Researcher: The target is a thioredoxin domain-containing protein from Bacillales, possibly a single domain of it: MKEWSKEDINEVLKKEGVTVLYFYTPLCGTCQVAGKMISIVEHLVDEIPFGKADLNYFPKLAEYFSIESVPCLLIIKDGQVYEKVYAFKSVPDLLTLIQKYIND

The starting binder is a nanobody: EVQLVESGGGLVQPGGSLTLSCAASGSVFNINEDAWYRQAPGKKRELVAGILIGGVTFYMDSVKGRFTISRDNAKNSVYLQMNSLRAEDTAVYYCAATQRRYSIYDVYWGQGTLVTVSS

Here is the predicted structure of the unmutated complex.
């Protein structure tokens, strides 16, 4: 999963289509497990962009997206946030959720 | 260098409360993230809670609703309020912090403070 810059994230907000944006931090132990799950889903859904960002570098984006905790996955469609996911239960659950927005 | 010193550990009965403190000293510029970890005897160290400088927090599932992490930026201190304590919360609690220098992180750890939850 590619590390995205501020510029990369700003471009995602302007694009049509579905994008997955994942926020993590170095001290977030649970982010390691979530990140592995999301990377597996990325390999299974190869037609949309996935990116990650260390929230320590993006305090203004944390405010803009109203991020309350990490790990946090956003599903962005046509520049709008449709899902803000904090609980990462399984690869199949996450895959199903993402595919919902791809198929709509 | 950053030095982290934990305090507030002790013996407490099940259902009781404790507040842990972590004071940072030294070159404390650009500390953006703090966390509490714990390690019970014979077990791996595990995340308890963390906080970003902007106030974003995270918790392990077993402590959500019982523990609250907070930060006092003026004192360079981080706190862990522990309520409804259980025997399973018995561990040495460690404070951790990240300090950003250019494009890399330094990670600092405290010495630990013992919390014992026992009848």
């Amino acid at each position: 999963m590619k590390e995205w810059s501020k510029e990369d994230i700003n471009e995602v907000l302007k694009k049509e289509g579905v994008t997955v944006l994942y926020f993590y931090t170095p001290l977030c132990g649970t982010c390691q497990v979530a990140g592995k799950m999301i990377s597996i889903v990325e390999h299974l859904v190869d037609e949309i962009p996935f990116g990650k960002a260390d929230l320590n570098y993006f305090p203004k984006l944390a405010e803009y997206f109203s991020i309350e905790s990490v790990p946090c996955l956003l599903i962005i469609k046509d520049g709008q946030v449709y899902e803000k996911v904090y609980a990462f239960k399984s690869v199949p659950d996450l895959l199903t959720l993402i595919q919902k927005y791809i198929n709509d | 260098e950053v030095q982290l010193v934990e305090s507030g550990g002790g013996l407490v009965q099940p259902g009781g409360s404790l507040t842990l403190s972590c004071a940072a000293s030294g070159s404390v510029f650009n500390i953006n993230e703090d966390a509490w970890y714990r390690q019970a005897p014979g077990k791996k160290r595990e995340l308890v809670a963390g906080i970003l400088i902007g106030g974003v927090t995270f918790y392990m599932d077993s402590v959500k609703g019982r523990f609250t992490i907070s930060r006092d930026n003026a004192k360079n201190s981080v706190y862990l309020q522990m309520n409804s304590l259980r025997a399973e919360d018995t561990a040495v609690y460690y404070c951790a912090a990240t300090q950003r220098r250019y494009s890399i992180y330094d990670v600092y750890w405290g010495q630990g403070t013992l919390v014992t939850v026992s009848s």

Where do they meet?

Modeller: The structures and binding effects here, however plausible, are predictions rather than measurements. Numbering runs sequentially along each chain and follows no antibody scheme.

The site joins two target loops, T25 to C28 and I67 to V70, with a helical stretch containing L55, N56 and Y57. Target L27 lies against binder E33, A35, F58, A96 and T98, and its backbone hydrogen-bonds to E33 and framework Y37. The binder's CDR2 loop covers target L55, S69 and V70, while CDR3 reaches P26 and Y57.

Researcher: What happens with the binder replacements D34->Y and F58->L?

Modeller: D34 in CDR1 only grazes target L27, while F58 in CDR2 rests against L27, C28 and V70. The design ranks worse than the start, which remains the running best. No reliable pose emerges. Leucine may cover that surface less well than an aromatic ring, but either replacement could be responsible.

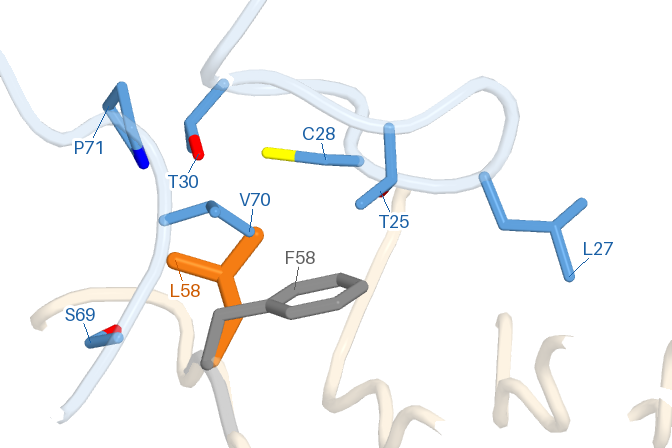
F58->L is overlaid on the earlier pose near target L27, C28 and V70, with the old side chain gray, the new one orange and target residues blue. Each close-up shows one of several predicted models, with close polar atoms joined by dashes; the text follows the consensus of the predictions, so the two can differ.

Researcher: And R100->K, in CDR3?

Modeller: The arginine lies against target N56 and Y57. Predicted affinity is lower with lysine, so the start stays. The binder's placement is uncertain. Since the charge is preserved, arginine's flat guanidinium group may be what suits the target's tyrosine ring.

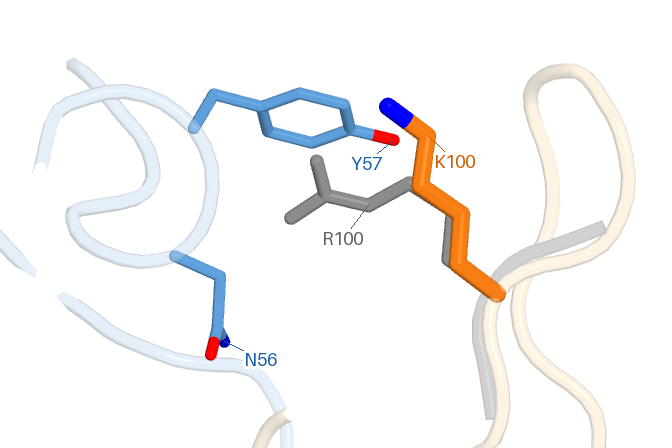
R100->K is shown beside target N56 and Y57.

Researcher: What about N32->L?

Modeller: N32, in CDR1, makes only a glancing contact with target N56. The replacement is disfavored by the calculation and is dropped. There is no dependable pose to interpret, though a hydrophobic side chain may be a poor match for this polar edge.

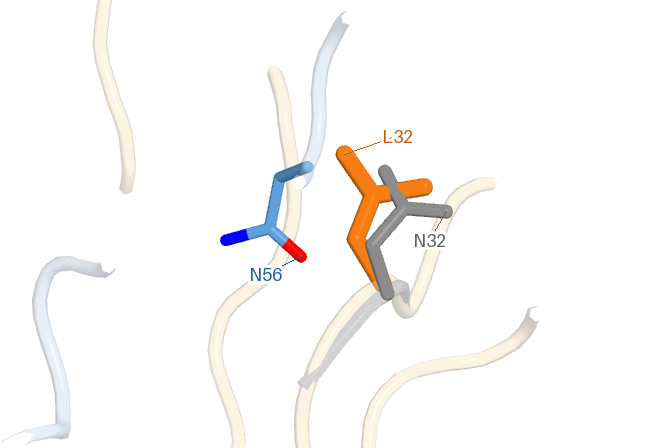
N32->L appears next to target N56.

Researcher: How does F58->Y fare?

Modeller: This is the phenylalanine that meets target L27, C28 and V70. The design scores above the start and becomes the running best. Y58 keeps C28 and V70 but leaves L27, and binder E33 loses its hydrogen bond to the L27 backbone. Those changes don't explain the gain. Possibly tyrosine preserves the aromatic packing while offering a hydroxyl to a partly polar surface.

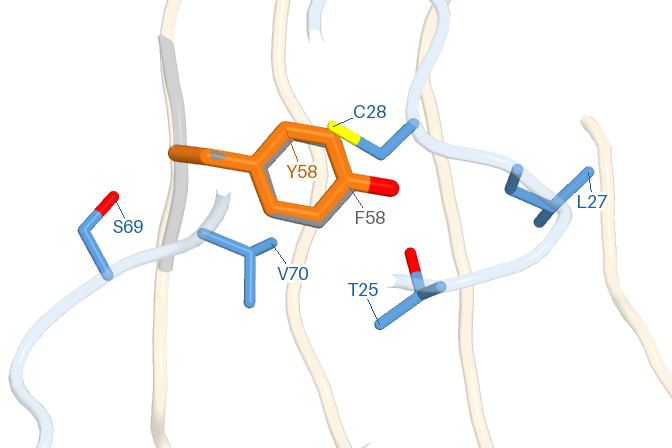
F58->Y is shown among target T25, L27, C28, S69 and V70.

Researcher: On top of that, what do D34->M and V56->I do?

Modeller: D34 brushes target L27, and V56 in CDR2 sits against L55 and S69. The pair is computed to be favorable, and both join the running best. M34 still hardly reaches L27, while I56 keeps S69 but loses L55. With no added contact to account for it, the benefit might lie in the nanobody's own packing, and neither replacement can be credited separately.

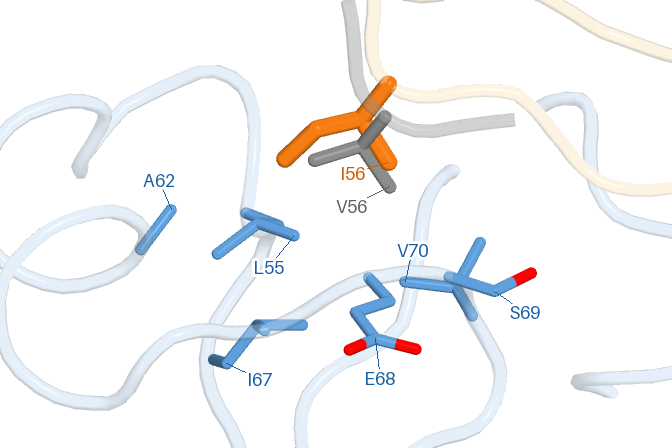
V56->I is shown with target L55, A62 and the loop from I67 to V70.

Researcher: What about Y102->Q, in CDR3?

Modeller: Y102 just skims target Y57. This design ranks about level with the running best, which keeps its tyrosine. Glutamine's contact with Y57 is equally faint, suggesting that the ring at 102 contributes little to the interface.

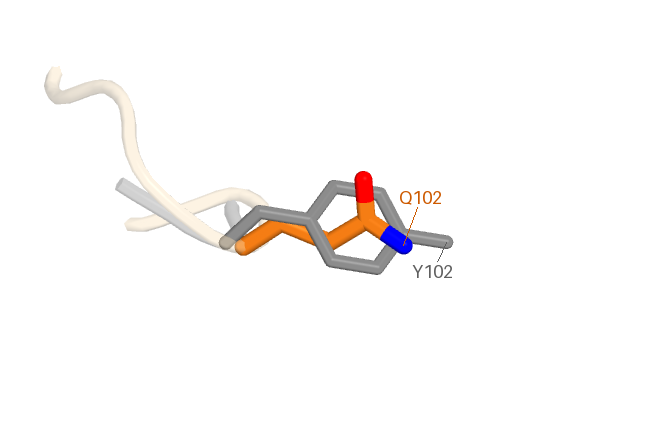
Y102->Q is shown with no target residue near enough to draw.

Researcher: Suppose E33->H comes with A97->I?

Modeller: E33, in CDR1, hydrogen-bonds to target T25 and N56 and lies against T25 and L27. A97, in CDR3, scarcely meets L27. Predicted affinity is far lower, and neither replacement is kept. The binder cannot be placed with confidence. Histidine may fail to reproduce glutamate's hydrogen bonds, or isoleucine may crowd the base of CDR3.

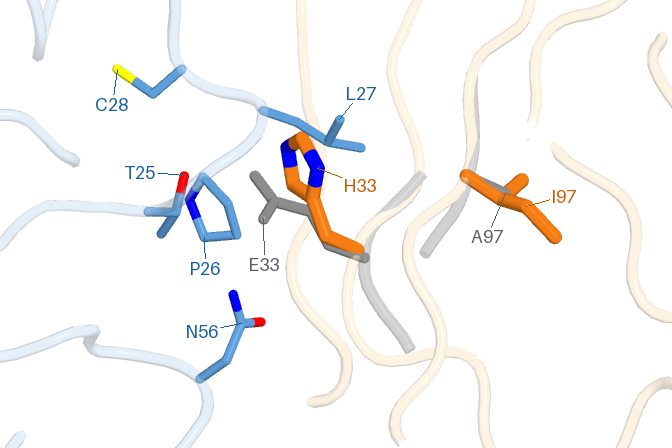
E33->H and A97->I are overlaid on the earlier pose, near target T25 to C28 and N56.

Researcher: And M34->L with L52->M?

Modeller: M34 is marginally in touch with target L27, and L52 in CDR2 nestles against T25 and L55. The design scores below the running best, so M34 and L52 stay.

L34 remains peripheral, while M52 keeps the old contacts and adds target N56 and V70. Binder E33 regains its bond to the L27 backbone, binder Y58 bonds to T25, and framework L47 meets C28. However, the backbone of binder S103 loses a hydrogen bond to target Y57. That loss or methionine's flexibility might outweigh the additions, and L34 could also contribute. More contacts need not mean higher predicted affinity.

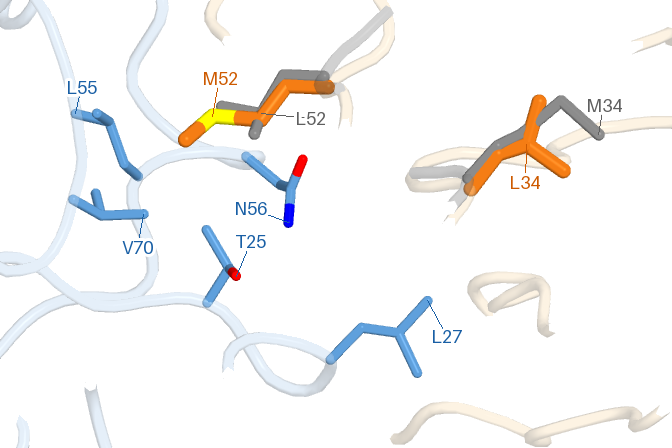
L52->M and M34->L are shown with target T25, L27, L55, N56 and V70.

Researcher: What comes of G54->N together with Y102->G?

Modeller: G54, in CDR2, has no consistent target contact, and Y102 lightly brushes target Y57. The calculation favors this design, making it the running best. N54 just reaches target P59 and A62, G102 remains at the fringe of Y57, and binder I56 loses its contact with S69. These contacts offer little explanation. Removing a glycine from one loop and adding one to another may let them settle differently, but the two effects aren't separated.

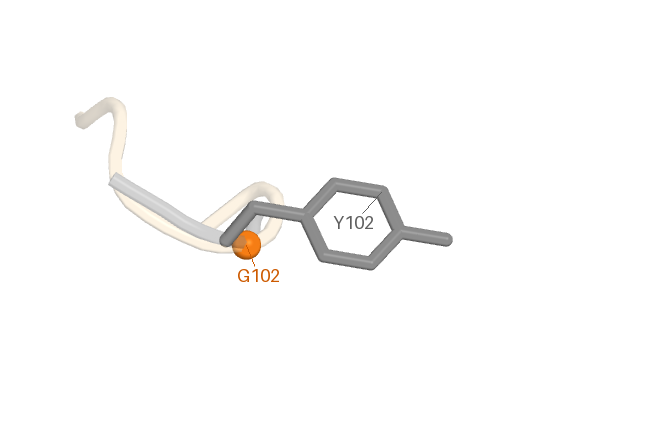
Y102->G is shown without target residues, as none is close enough.

Researcher: How about E33->Y and A35->Y?

Modeller: E33 supplies hydrogen bonds to target T25 and N56, and both it and its CDR1 neighbor A35 touch L27. The combination is computed to be strongly unfavorable and is set aside. It has no trustworthy pose. Two large rings probably overfill the space that receives L27, besides removing the carboxylate.

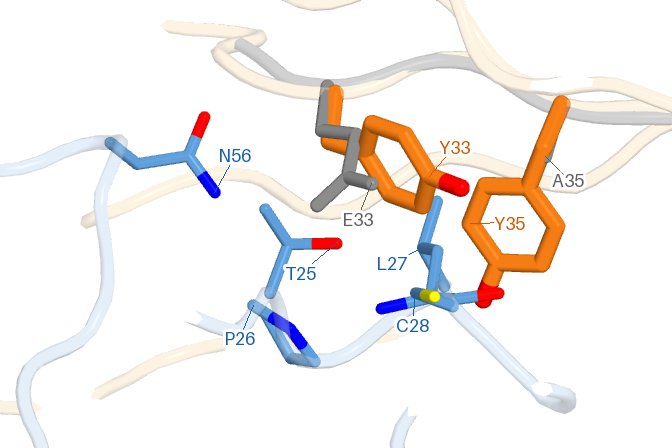
E33->Y and A35->Y are superimposed on the earlier pose beside target T25 to C28 and N56.

Researcher: What if the replacements are E33->D and A97->G?

Modeller: The glutamate bridges target T25 and N56, while the alanine only grazes L27. This ranks far worse than the running best, which stands. D33 touches L27 and hydrogen-bonds to its backbone and to T25, but no longer to N56. G97 stays marginal. Elsewhere, binder N32 bonds to target Y57, the backbone of binder I53 bonds to N56, and binder I56 returns to S69.

Aspartate keeps the charge but seems too short to span the same gap. Glycine could also loosen the base of CDR3.

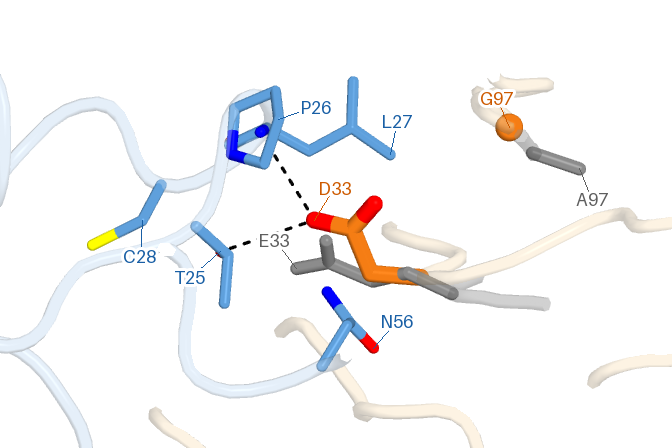
E33->D and A97->G appear with target T25 to C28 and N56.

Researcher: And E33->Q with A97->W?

Modeller: Again, E33 starts out bonded to target T25 and N56, with A97 at the edge of L27. The calculation strongly disfavors the pair, so both original residues remain. No clear binding arrangement is predicted. Glutamine has glutamate's reach, but is neutral and swaps an acceptor for a donor. That may matter, although tryptophan's bulk could explain the loss by itself.

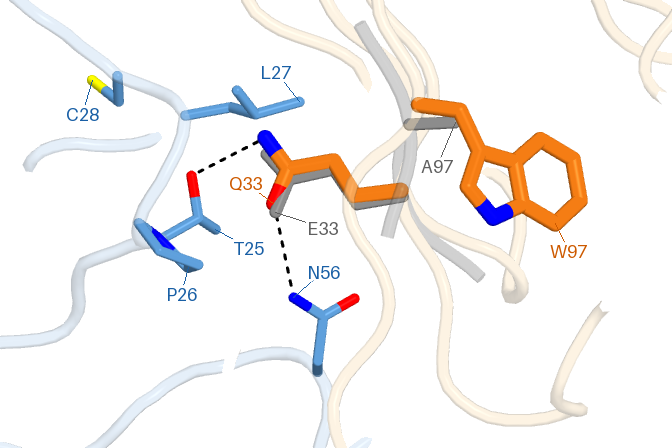
E33->Q and A97->W are shown near target T25 to C28 and N56.

Researcher: What do Y58->R and I104->T do?

Modeller: In the running best, Y58 lies against target C28 and V70 and now also hydrogen-bonds to the C28 backbone. I104, in CDR3, faintly contacts target Y57. The design scores far below the running best and is not carried forward.

The binder shifts, leaving R58 against target L27 and T104 skimming S69, V70, P71 and Y86. Binder E33 loses its bond to N56, binder A35 leaves L27, and binder Y37 loses a bond to the target's G29 backbone. The ring at 58 plausibly helps set the pose, though T104 may share responsibility.

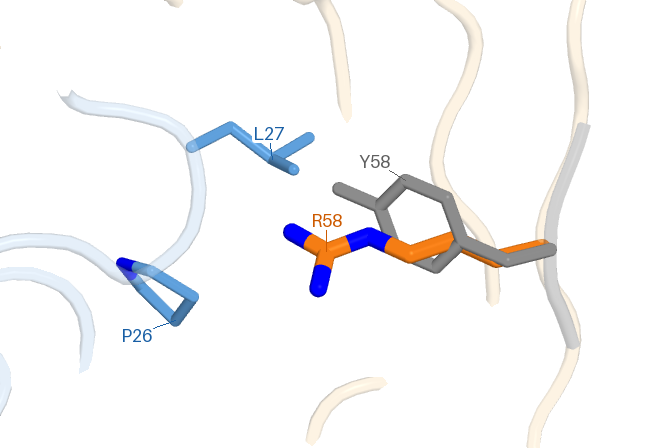
Y58->R is shown near target P26 and L27, with the old binder overlaid on the new pose.

Researcher: How does T98->Q compare?

Modeller: T98, in CDR3, flanks target L27. Predicted affinity is lower, so threonine stays. Q98 touches both P26 and L27, while binder L47 gains target G29 and binder V107 gains L27. The added contacts don't explain the decline, but a longer polar side chain may be costly to confine beside these nonpolar residues.

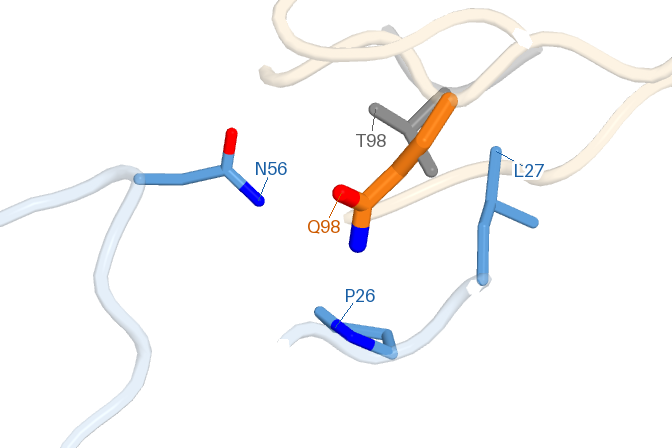
T98->Q is shown with target P26, L27 and N56.

Researcher: What about E33->I alone?

Modeller: E33 has its hydrogen bonds to target T25 and N56, along with its packing against T25 and L27. Isoleucine ranks far worse, leaving the running best unchanged, and yields no reliable pose. Here the loss belongs to position 33 alone. The likely reason is that a branched hydrocarbon cannot supply those hydrogen bonds.

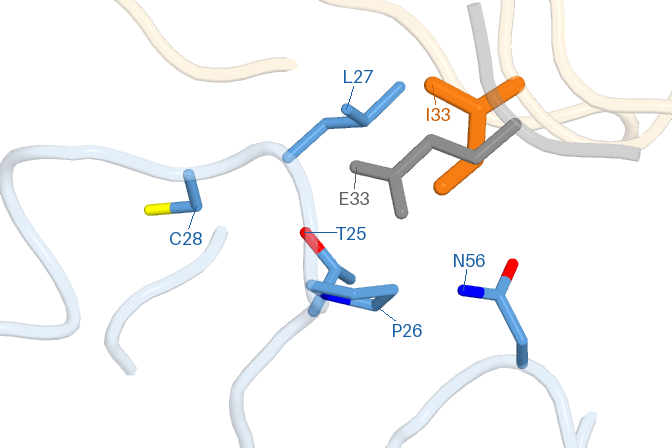
E33->I appears beside target T25 to C28 and N56.

Researcher: And N32->D combined with R100->K?

Modeller: N32 lightly touches target N56, and R100 now rests on Y57 alone. The pair is computed to be unfavorable and is not adopted. D32 lies against Y57 and hydrogen-bonds to it, while K100 also contacts that residue. Since R100->K is disfavored by itself in the starting binder, lysine may carry a cost that the new bond doesn't repay.

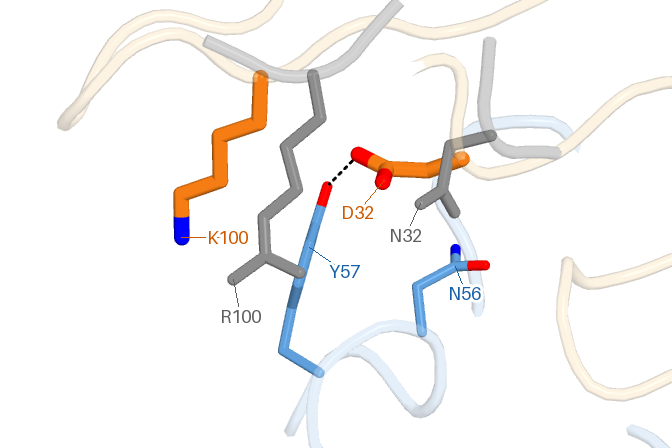
R100->K and N32->D are shown with target N56 and Y57.

Researcher: Which design is best overall?

Modeller: It is the one carrying D34->M, G54->N, V56->I, F58->Y and Y102->G: EVQLVESGGGLVQPGGSLTLSCAASGSVFNINEMAWYRQAPGKKRELVAGILINGITYYMDSVKGRFTISRDNAKNSVYLQMNSLRAEDTAVYYCAATQRRGSIYDVYWGQGTLVTVSS

Its predicted affinity is far higher than the start's, and its interface is modelled with confidence.

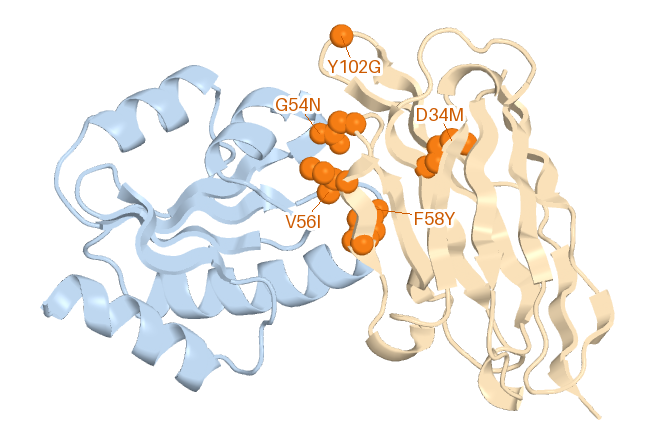
The whole final complex shows the target in pale blue and the binder in pale orange, with side chains that differ from the start as orange spheres.

Researcher: So what does this target want from a binder?

Modeller: The predictions favor a close fit around target L27, with compact binder residues A35, A96 and T98 beside it and Y37 bonding to the loop's backbone. They favor glutamate at binder position 33, apparently for its ability to reach both target T25 and N56. Every design replacing it ranks far worse, although only isoleucine isolates the effect.

In CDR2, they favor tyrosine at 58 against target C28 and V70, with L52 against T25, L55 and N56, and the T57 backbone bonded to S69. In CDR3, R100 and Y105 present flat groups to target Y57. Binder M34 with I56, and N54 with G102, are favored as pairs despite little direct contact.

The predictions argue against lysine at 100, leucine at 32 and glutamine at 98. Less conclusively, because those replacements come in pairs, they also argue against removing the ring at 58 or adding bulk at 35 and 97.